# Designing a nanobody against a MerR family regulator

The target was a MerR family DNA-binding transcriptional regulator from Bacillales, possibly just one domain of it.

Target sequence: MKKDLTIKKAAAALGVHQDTVKYWEEQKLIPPARRNPGNGYRIYNIAEIREIAKSRGICANELESALAMM

Starting nanobody, numbered sequentially along the chain: EVQLVESGGGLVQPGGSLRLSCAASGGSSSIDAMGWFRQAPGKEREFVAAIKVSDGHKAYADSVKGRFTISADNSKNTAYLQMNSLKPEDTAVYYCAKLERGRPRDWGQGTLVTVSS

Backbone model:
Amino acid sequence: MKKDLTIKKAAAALGVHQDTVKYWEEQKLIPPARRNPGNGYRIYNIAEIREIAKSRGICANELESALAMM
Amino acid sequence: EVQLVESGGGLVQPGGSLRLSCAASGGSSSIDAMGWFRQAPGKEREFVAAIKVSDGHKAYADSVKGRFTISADNSKNTAYLQMNSLKPEDTAVYYCAKLERGRPRDWGQGTLVTVSS
Repeated sequence: MKKDLTIKKAAAALGVHQDTVKYWEEQKLIPPARRNPGNGYRIYNIAEIREIAKSRGICANELESALAMM
Repeated sequence: EVQLVESGGGLVQPGGSLRLSCAASGGSSSIDAMGWFRQAPGKEREFVAAIKVSDGHKAYADSVKGRFTISADNSKNTAYLQMNSLKPEDTAVYYCAKLERGRPRDWGQGTLVTVSS
């Protein structure tokens, strides 16, 4: 069961570079990411990515297309 | 800059079927994926279906699963959307798009589908 995406994949779905997602987090424009307990890397589920897109004004139709094609 | 031309739209009764085509031409790079989107009057454009050209991987919006089938003919640079069991809520302008990493980058002009008694 695959539910979590890496920051690289989450950023690709959002149409931005992963450094942009890190910047948003640093500026508190999005909540702090959950972390993979095994390696400490940022992880995101689909619901979290949708909320990020909504808060950052990213088109829902483009996000859903990108997510569907992953 | 690829050019995308949709065709196959029209008026159909509820429960009917239509097949949309999207022919791609121009552009200097191969097409990674093709997608269909739609926009009903007064609503935002929404994702409908997509296909990855290289392996035929297909994805659908929940609202059309089981009723719509996307396909591609790589030799013609054409994607198709078979729409079955059409409902009035499927009424929209349908847009084809070239996708890069799953995101639309180039759009067609649209073809109108009206589902009405």

All structures and binding outcomes here are computational predictions, with no assay behind them.

## Trial 1: A50E + K52S

The A50E + K52S variant was predicted to bind far worse than the starting design. In the binder's CDR2, A50 had rested against target M69, while K52 grazed it. The variant could not be placed reliably on the target, so its new contacts were unknown. A charged glutamate may suit a greasy methionine poorly, though the serine could share the blame.

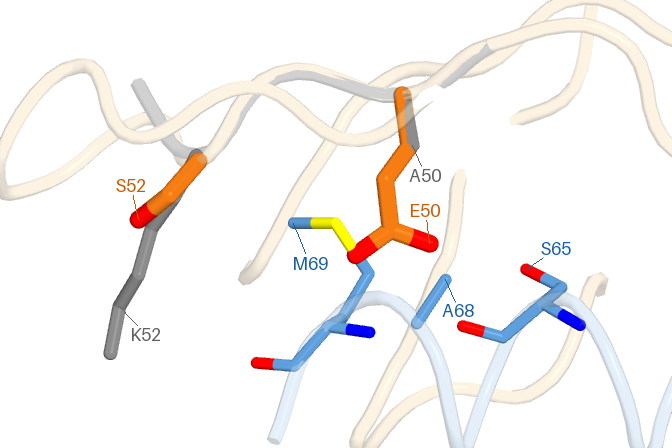
A50E + K52S laid onto the earlier pose near S65, A68 and M69, with old side chains gray, new ones orange and target residues blue. These views use one predicted model apiece and draw its polar contacts as dashes; the discussion ignores those that don't recur across predictions.

## Trial 2: L99Y + G102K

The binder was altered by L99Y + G102K, and its modelled grip loosened sharply. In CDR3, L99 had only brushed target S65 and M69, but G102 had hydrogen-bonded through its backbone to S65 and to the backbone of A66. No dependable complex emerged. Glycine lets a loop approach a helix closely, so lysine may have obstructed that approach, although the tyrosine was not tested separately.

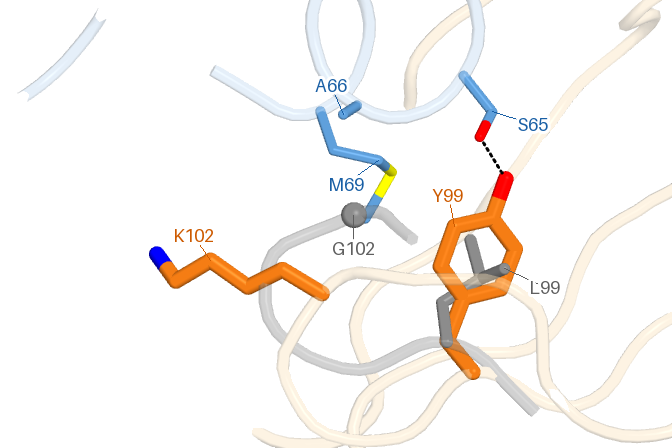
L99Y + G102K beside target S65, A66 and M69.

## Trial 3: R103H

Under R103H, predicted binding was worse. The CDR3 arginine had formed a salt bridge with target E62, hydrogen-bonded to the backbone of A13 and leaned on G15. Histidine instead bonded to the backbone of A12 and sat against A66.

Elsewhere, binder R45 lost its backbone hydrogen bond to target N61, and binder F47 lost touch with E64. The shorter, mostly neutral side chain apparently did not repay these losses in this design.

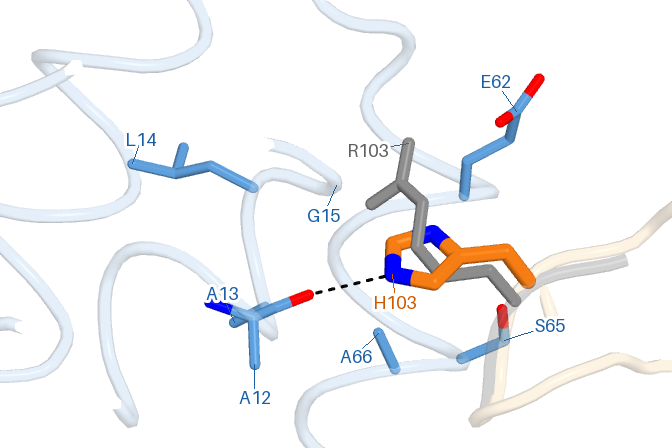
R103H among target A12, A13, G15, E62 and A66.

## Trial 4: R103I

The R103I variant fell far behind the starting design in predicted binding, and its position on the target was uncertain. Isoleucine can reproduce neither arginine's salt bridge to target E62 nor its side-chain hydrogen bonding. This suggested that position 103 needs a group able to engage the exposed backbone around A12 and A13.

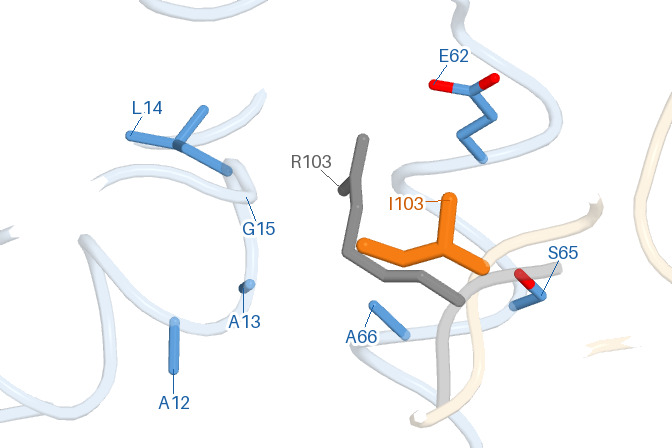
R103I near target A12, A13, G15 and E62.

## Trial 5: A33V + P104F

With A33V + P104F, the computed hold on the target weakened greatly. A33 in CDR1 had just reached target M69, and P104 in CDR3 had nestled against E62. The new residues had no trustworthy placement. Trading a rigid proline for a bulky phenylalanine may have reshaped CDR3, but the valine's effect could not be separated.

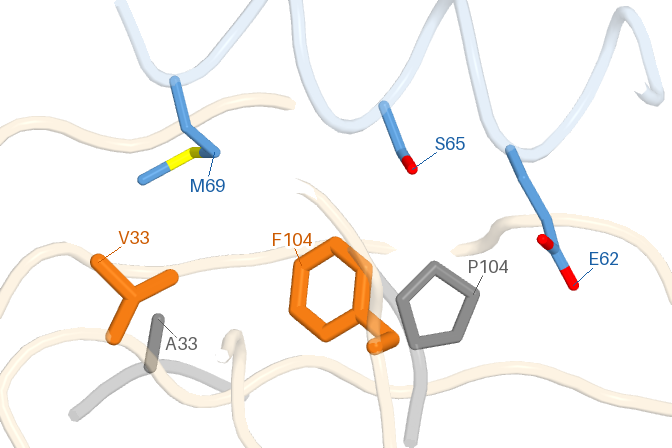
A33V + P104F with target E62, S65 and M69.

## Trial 6: H57Y

Under H57Y, predicted binding was better. The CDR2 histidine had skimmed target A68, M69 and M70. Tyrosine hydrogen-bonded to the backbone of A68 and lay against M69.

Carbonyls at the end of a helix often lack partners, and methionine sits well against aromatic rings, so tyrosine's longer reach probably served both. H57Y was carried forward, making this variant the current lead.

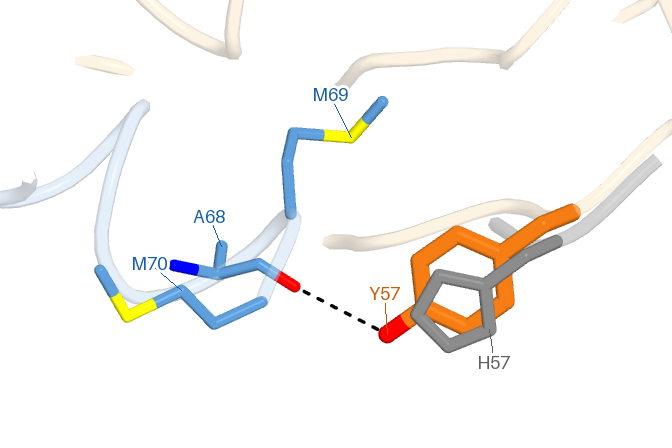
H57Y beside target A68, M69 and M70.

## Trial 7: Y57K + G102Y

The Y57K + G102Y variant was expected to bind much more weakly than the current lead, and it gave no credible complex. It removed the ring resting on target M69 and put a large side chain where the CDR3 backbone had met S65 and A66. Either change could plausibly have disrupted the interface.

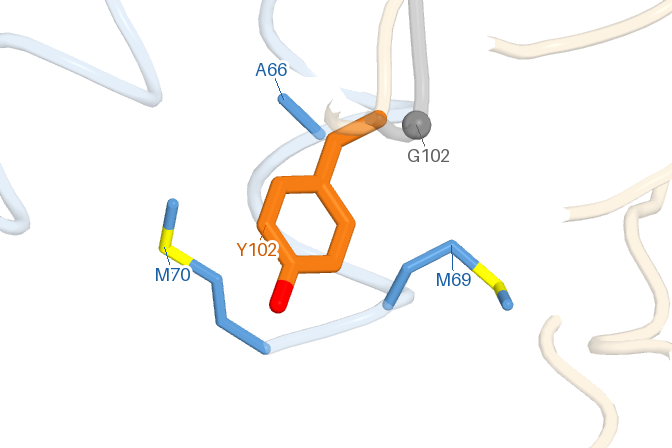
G102Y near target A66, M69 and M70.

## Trial 8: G102M + R103N

After G102M + R103N, the modelled grip was far looser, with no reliable binding geometry. These CDR3 neighbours had linked the binder to target S65 and A66 and to A13, G15 and E62. Methionine may have crowded the helix, while asparagine, though polar, lacks arginine's reach.

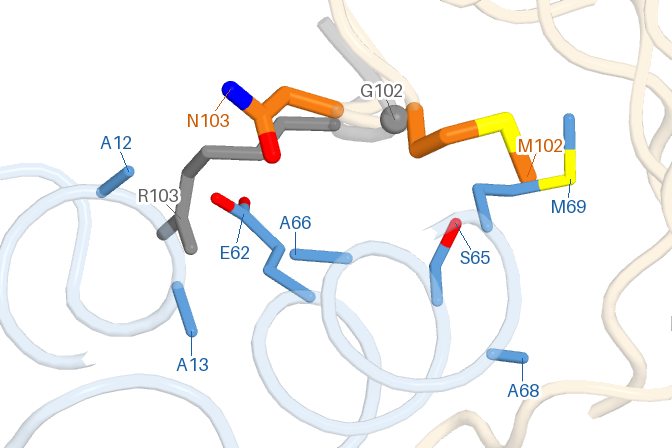
G102M + R103N laid onto the earlier pose near target A12, A13, E62, S65 and A66.

## Trial 9: A59I + R103S

Under A59I + R103S, predicted binding was much worse, and the new contacts could not be established. A59 in CDR2 had sat against target A68, a pairing of methyl groups that may leave little room for isoleucine. Serine was also probably too short to reach the target backbone that R103 had engaged near A13.

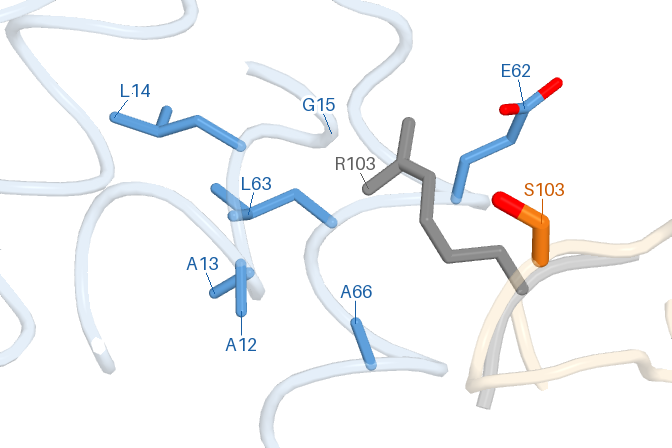
R103S laid onto the earlier pose near target A13, G15 and E62.

## Trial 10: G102L + R105P

The G102L + R105P variant trailed the current lead by a wide margin in computed binding. R105 in CDR3 had hardly met target E62, but proline there could constrain the loop, and leucine added bulk beside S65 and A66. No convincing arrangement was found. Every replacement of G102 so far had fared badly, though always alongside another change.

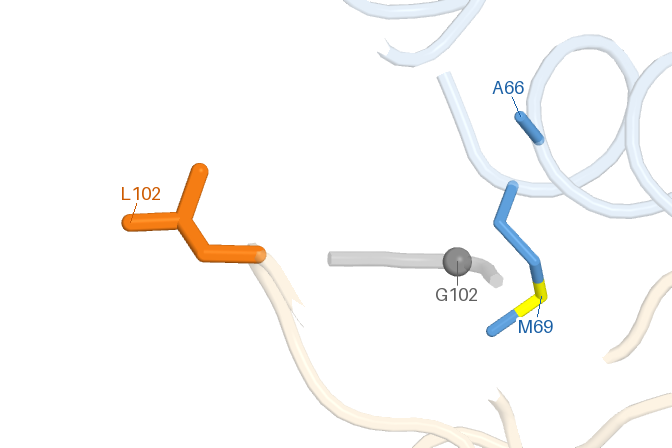
G102L laid onto the earlier pose beside target A66 and M69.

## Trial 11: A59V

The binder was altered by A59V alone, and its predicted grip slackened drastically. Alanine had fitted against target A68, whereas the valine variant had no well-defined place on the target. Since this added just two methyl groups, the likeliest explanation was a tight fit with no room for branching. That would also fit the earlier result involving isoleucine.

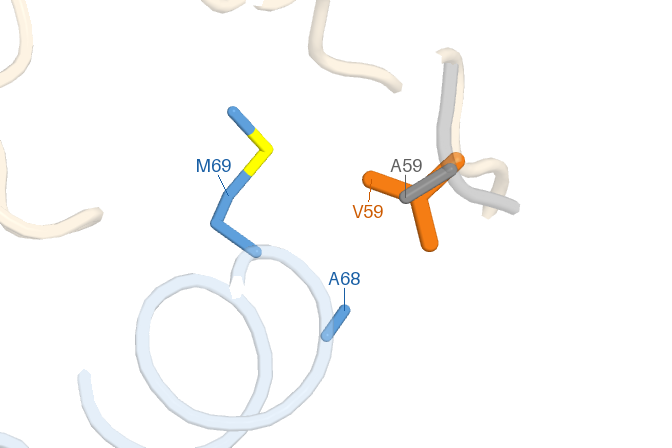
A59V next to target A68 and M69.

## Trial 12: A33Q + K52R

Under A33Q + K52R, modelled binding improved. Both original residues had been only marginally in contact with target M69. Now Q33 in CDR1 pressed against it, and R52 in CDR2 hydrogen-bonded to its backbone.

Glutamine's length and arginine's spread of hydrogen-bond donors may have helped enclose the end of the helix. Neither could be credited alone, and both entered the current lead.

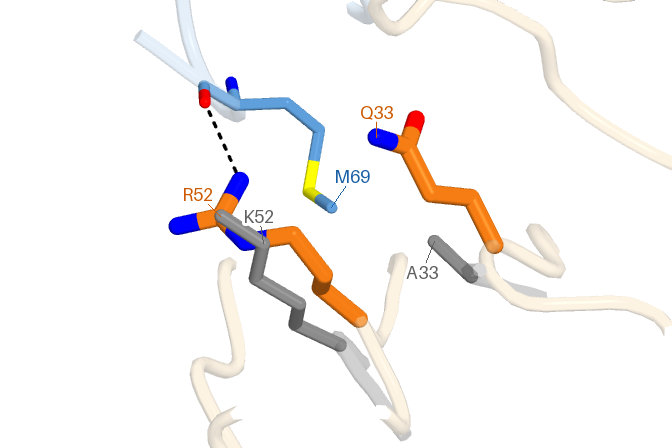
A33Q + K52R around target M69.

## Trial 13: R101G

The R101G variant roughly matched the current lead in predicted binding. Arginine and glycine at this CDR3 position each made only glancing contact with target A66, suggesting that the side chain contributed little. The current lead kept R101.

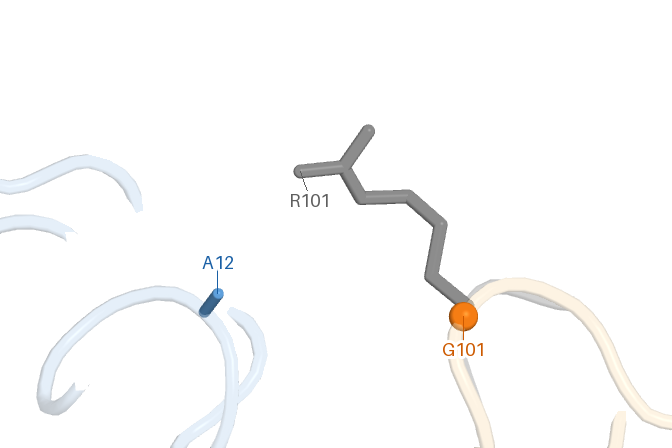
R101G shown with target A12.

## Trial 14: A50G + R103H

With A50G + R103H, the computed grip tightened. Glycine in CDR2 retained only faint contact with target M69, where alanine had sat firmly. H103 again exchanged arginine's contacts with A13, G15 and E62 for a hydrogen bond to the A12 backbone and a seat against A66.

R103H alone had hurt the starting design, and these contacts did not explain the reversal. Extra room at position 50 may have helped, but so might the Q33, R52 and Y57 acquired since. Both replacements were carried forward.

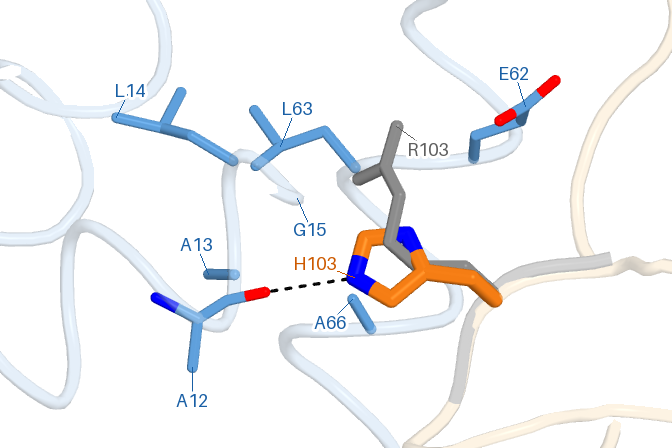
R103H among target A12, A13, G15, E62 and A66.

## Trial 15: Q33L + P104N

Under Q33L + P104N, predicted binding was far worse, and the complex was poorly defined. Q33 in CDR1 only brushed target M69 in the current lead, while P104 still rested on E62. Losing proline may have unsettled CDR3, in keeping with the earlier phenylalanine variant, but both trials also changed position 33.

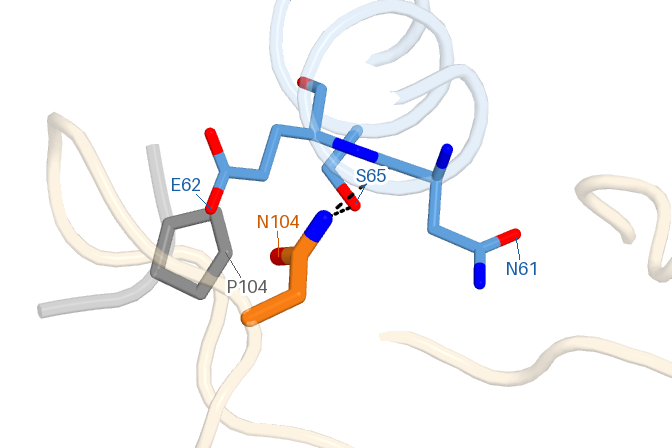
P104N near target N61, E62 and S65.

## Trial 16: G50L + R52M

The G50L + R52M variant was predicted to bind far less well than the current lead. Its contacts could not be determined. Leucine might seem a natural partner for target M69, but the space beside G50 was perhaps too small. Methionine at 52 also could not supply arginine's hydrogen bond to the M69 backbone.

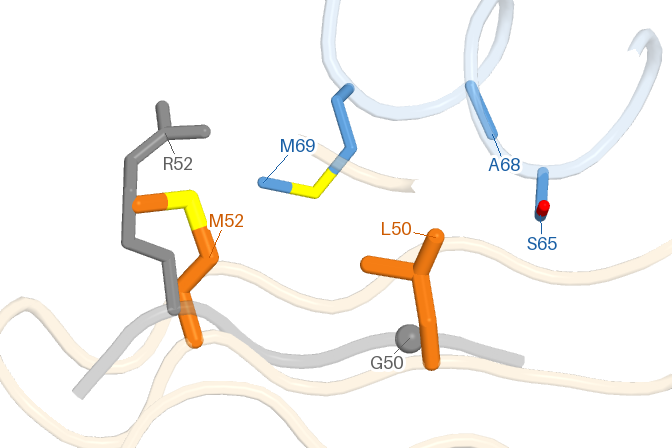
G50L + R52M beside target S65, A68 and M69.

## Trial 17: G50F + R52W

The binder was altered by G50F + R52W, and its modelled hold weakened severely, leaving no reliable fit. Two large aromatics replaced the glycine close to target M69 and the arginine bonded to its backbone. Crowding, loss of that bond, or both could have been responsible.

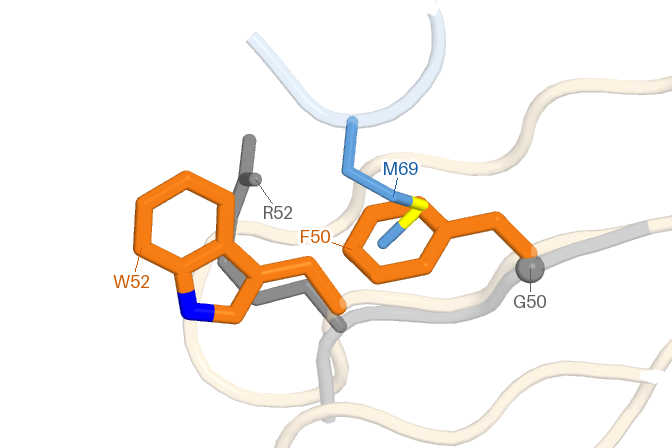
G50F + R52W laid onto the earlier pose near target M69.

## What this target wants from a binder

The best design came from trial 14 and carried A33Q + A50G + K52R + H57Y + R103H. It was predicted to bind far better than the start, with moderate confidence in its interface.

Final sequence: EVQLVESGGGLVQPGGSLRLSCAASGGSSSIDQMGWFRQAPGKEREFVAGIRVSDGYKAYADSVKGRFTISADNSKNTAYLQMNSLKPEDTAVYYCAKLERGHPRDWGQGTLVTVSS

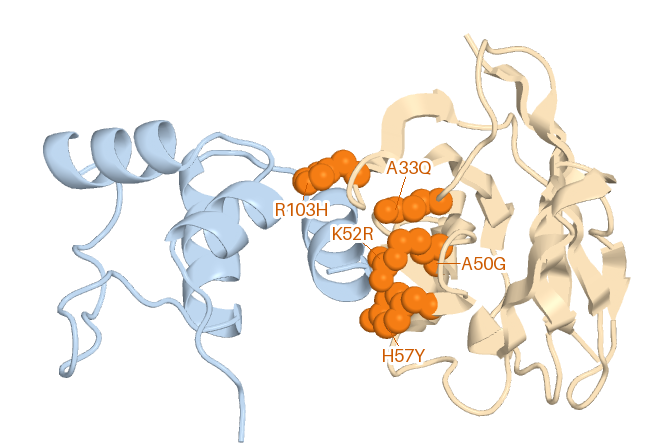
The final complex, with the target pale blue, the binder pale orange and the side chains that differ from the start as orange spheres.

The predictions favored a close fit along the target helix from N61 to M69. The binder's framework aromatics, never varied here, covered part of it: F37 against N61 and S65, and F47 against S65 and A68.

At the helix's end, they favored long side chains that hydrogen-bond to the target backbone: tyrosine at binder position 57 for A68 and arginine at 52 for M69. Tyrosine also covered M69 and was the only replacement to improve predicted binding alone. Glutamine at 33 was accommodated nearby. Small residues suited the tight spots, with alanine at 59 and glycine or alanine at 50.

In CDR3, the predictions favored G102 for its backbone bonds to target S65 and A66, and P104 against E62. Position 103 suited histidine or arginine reaching the backbone at A12 or A13, with the preference depending on the rest of the binder.

The clearest things to avoid were valine at 59 and isoleucine at 103, each heavily penalized alone. Bulk at 50 or 102 and loss of P104 also looked unfavorable, though that evidence came only from paired replacements.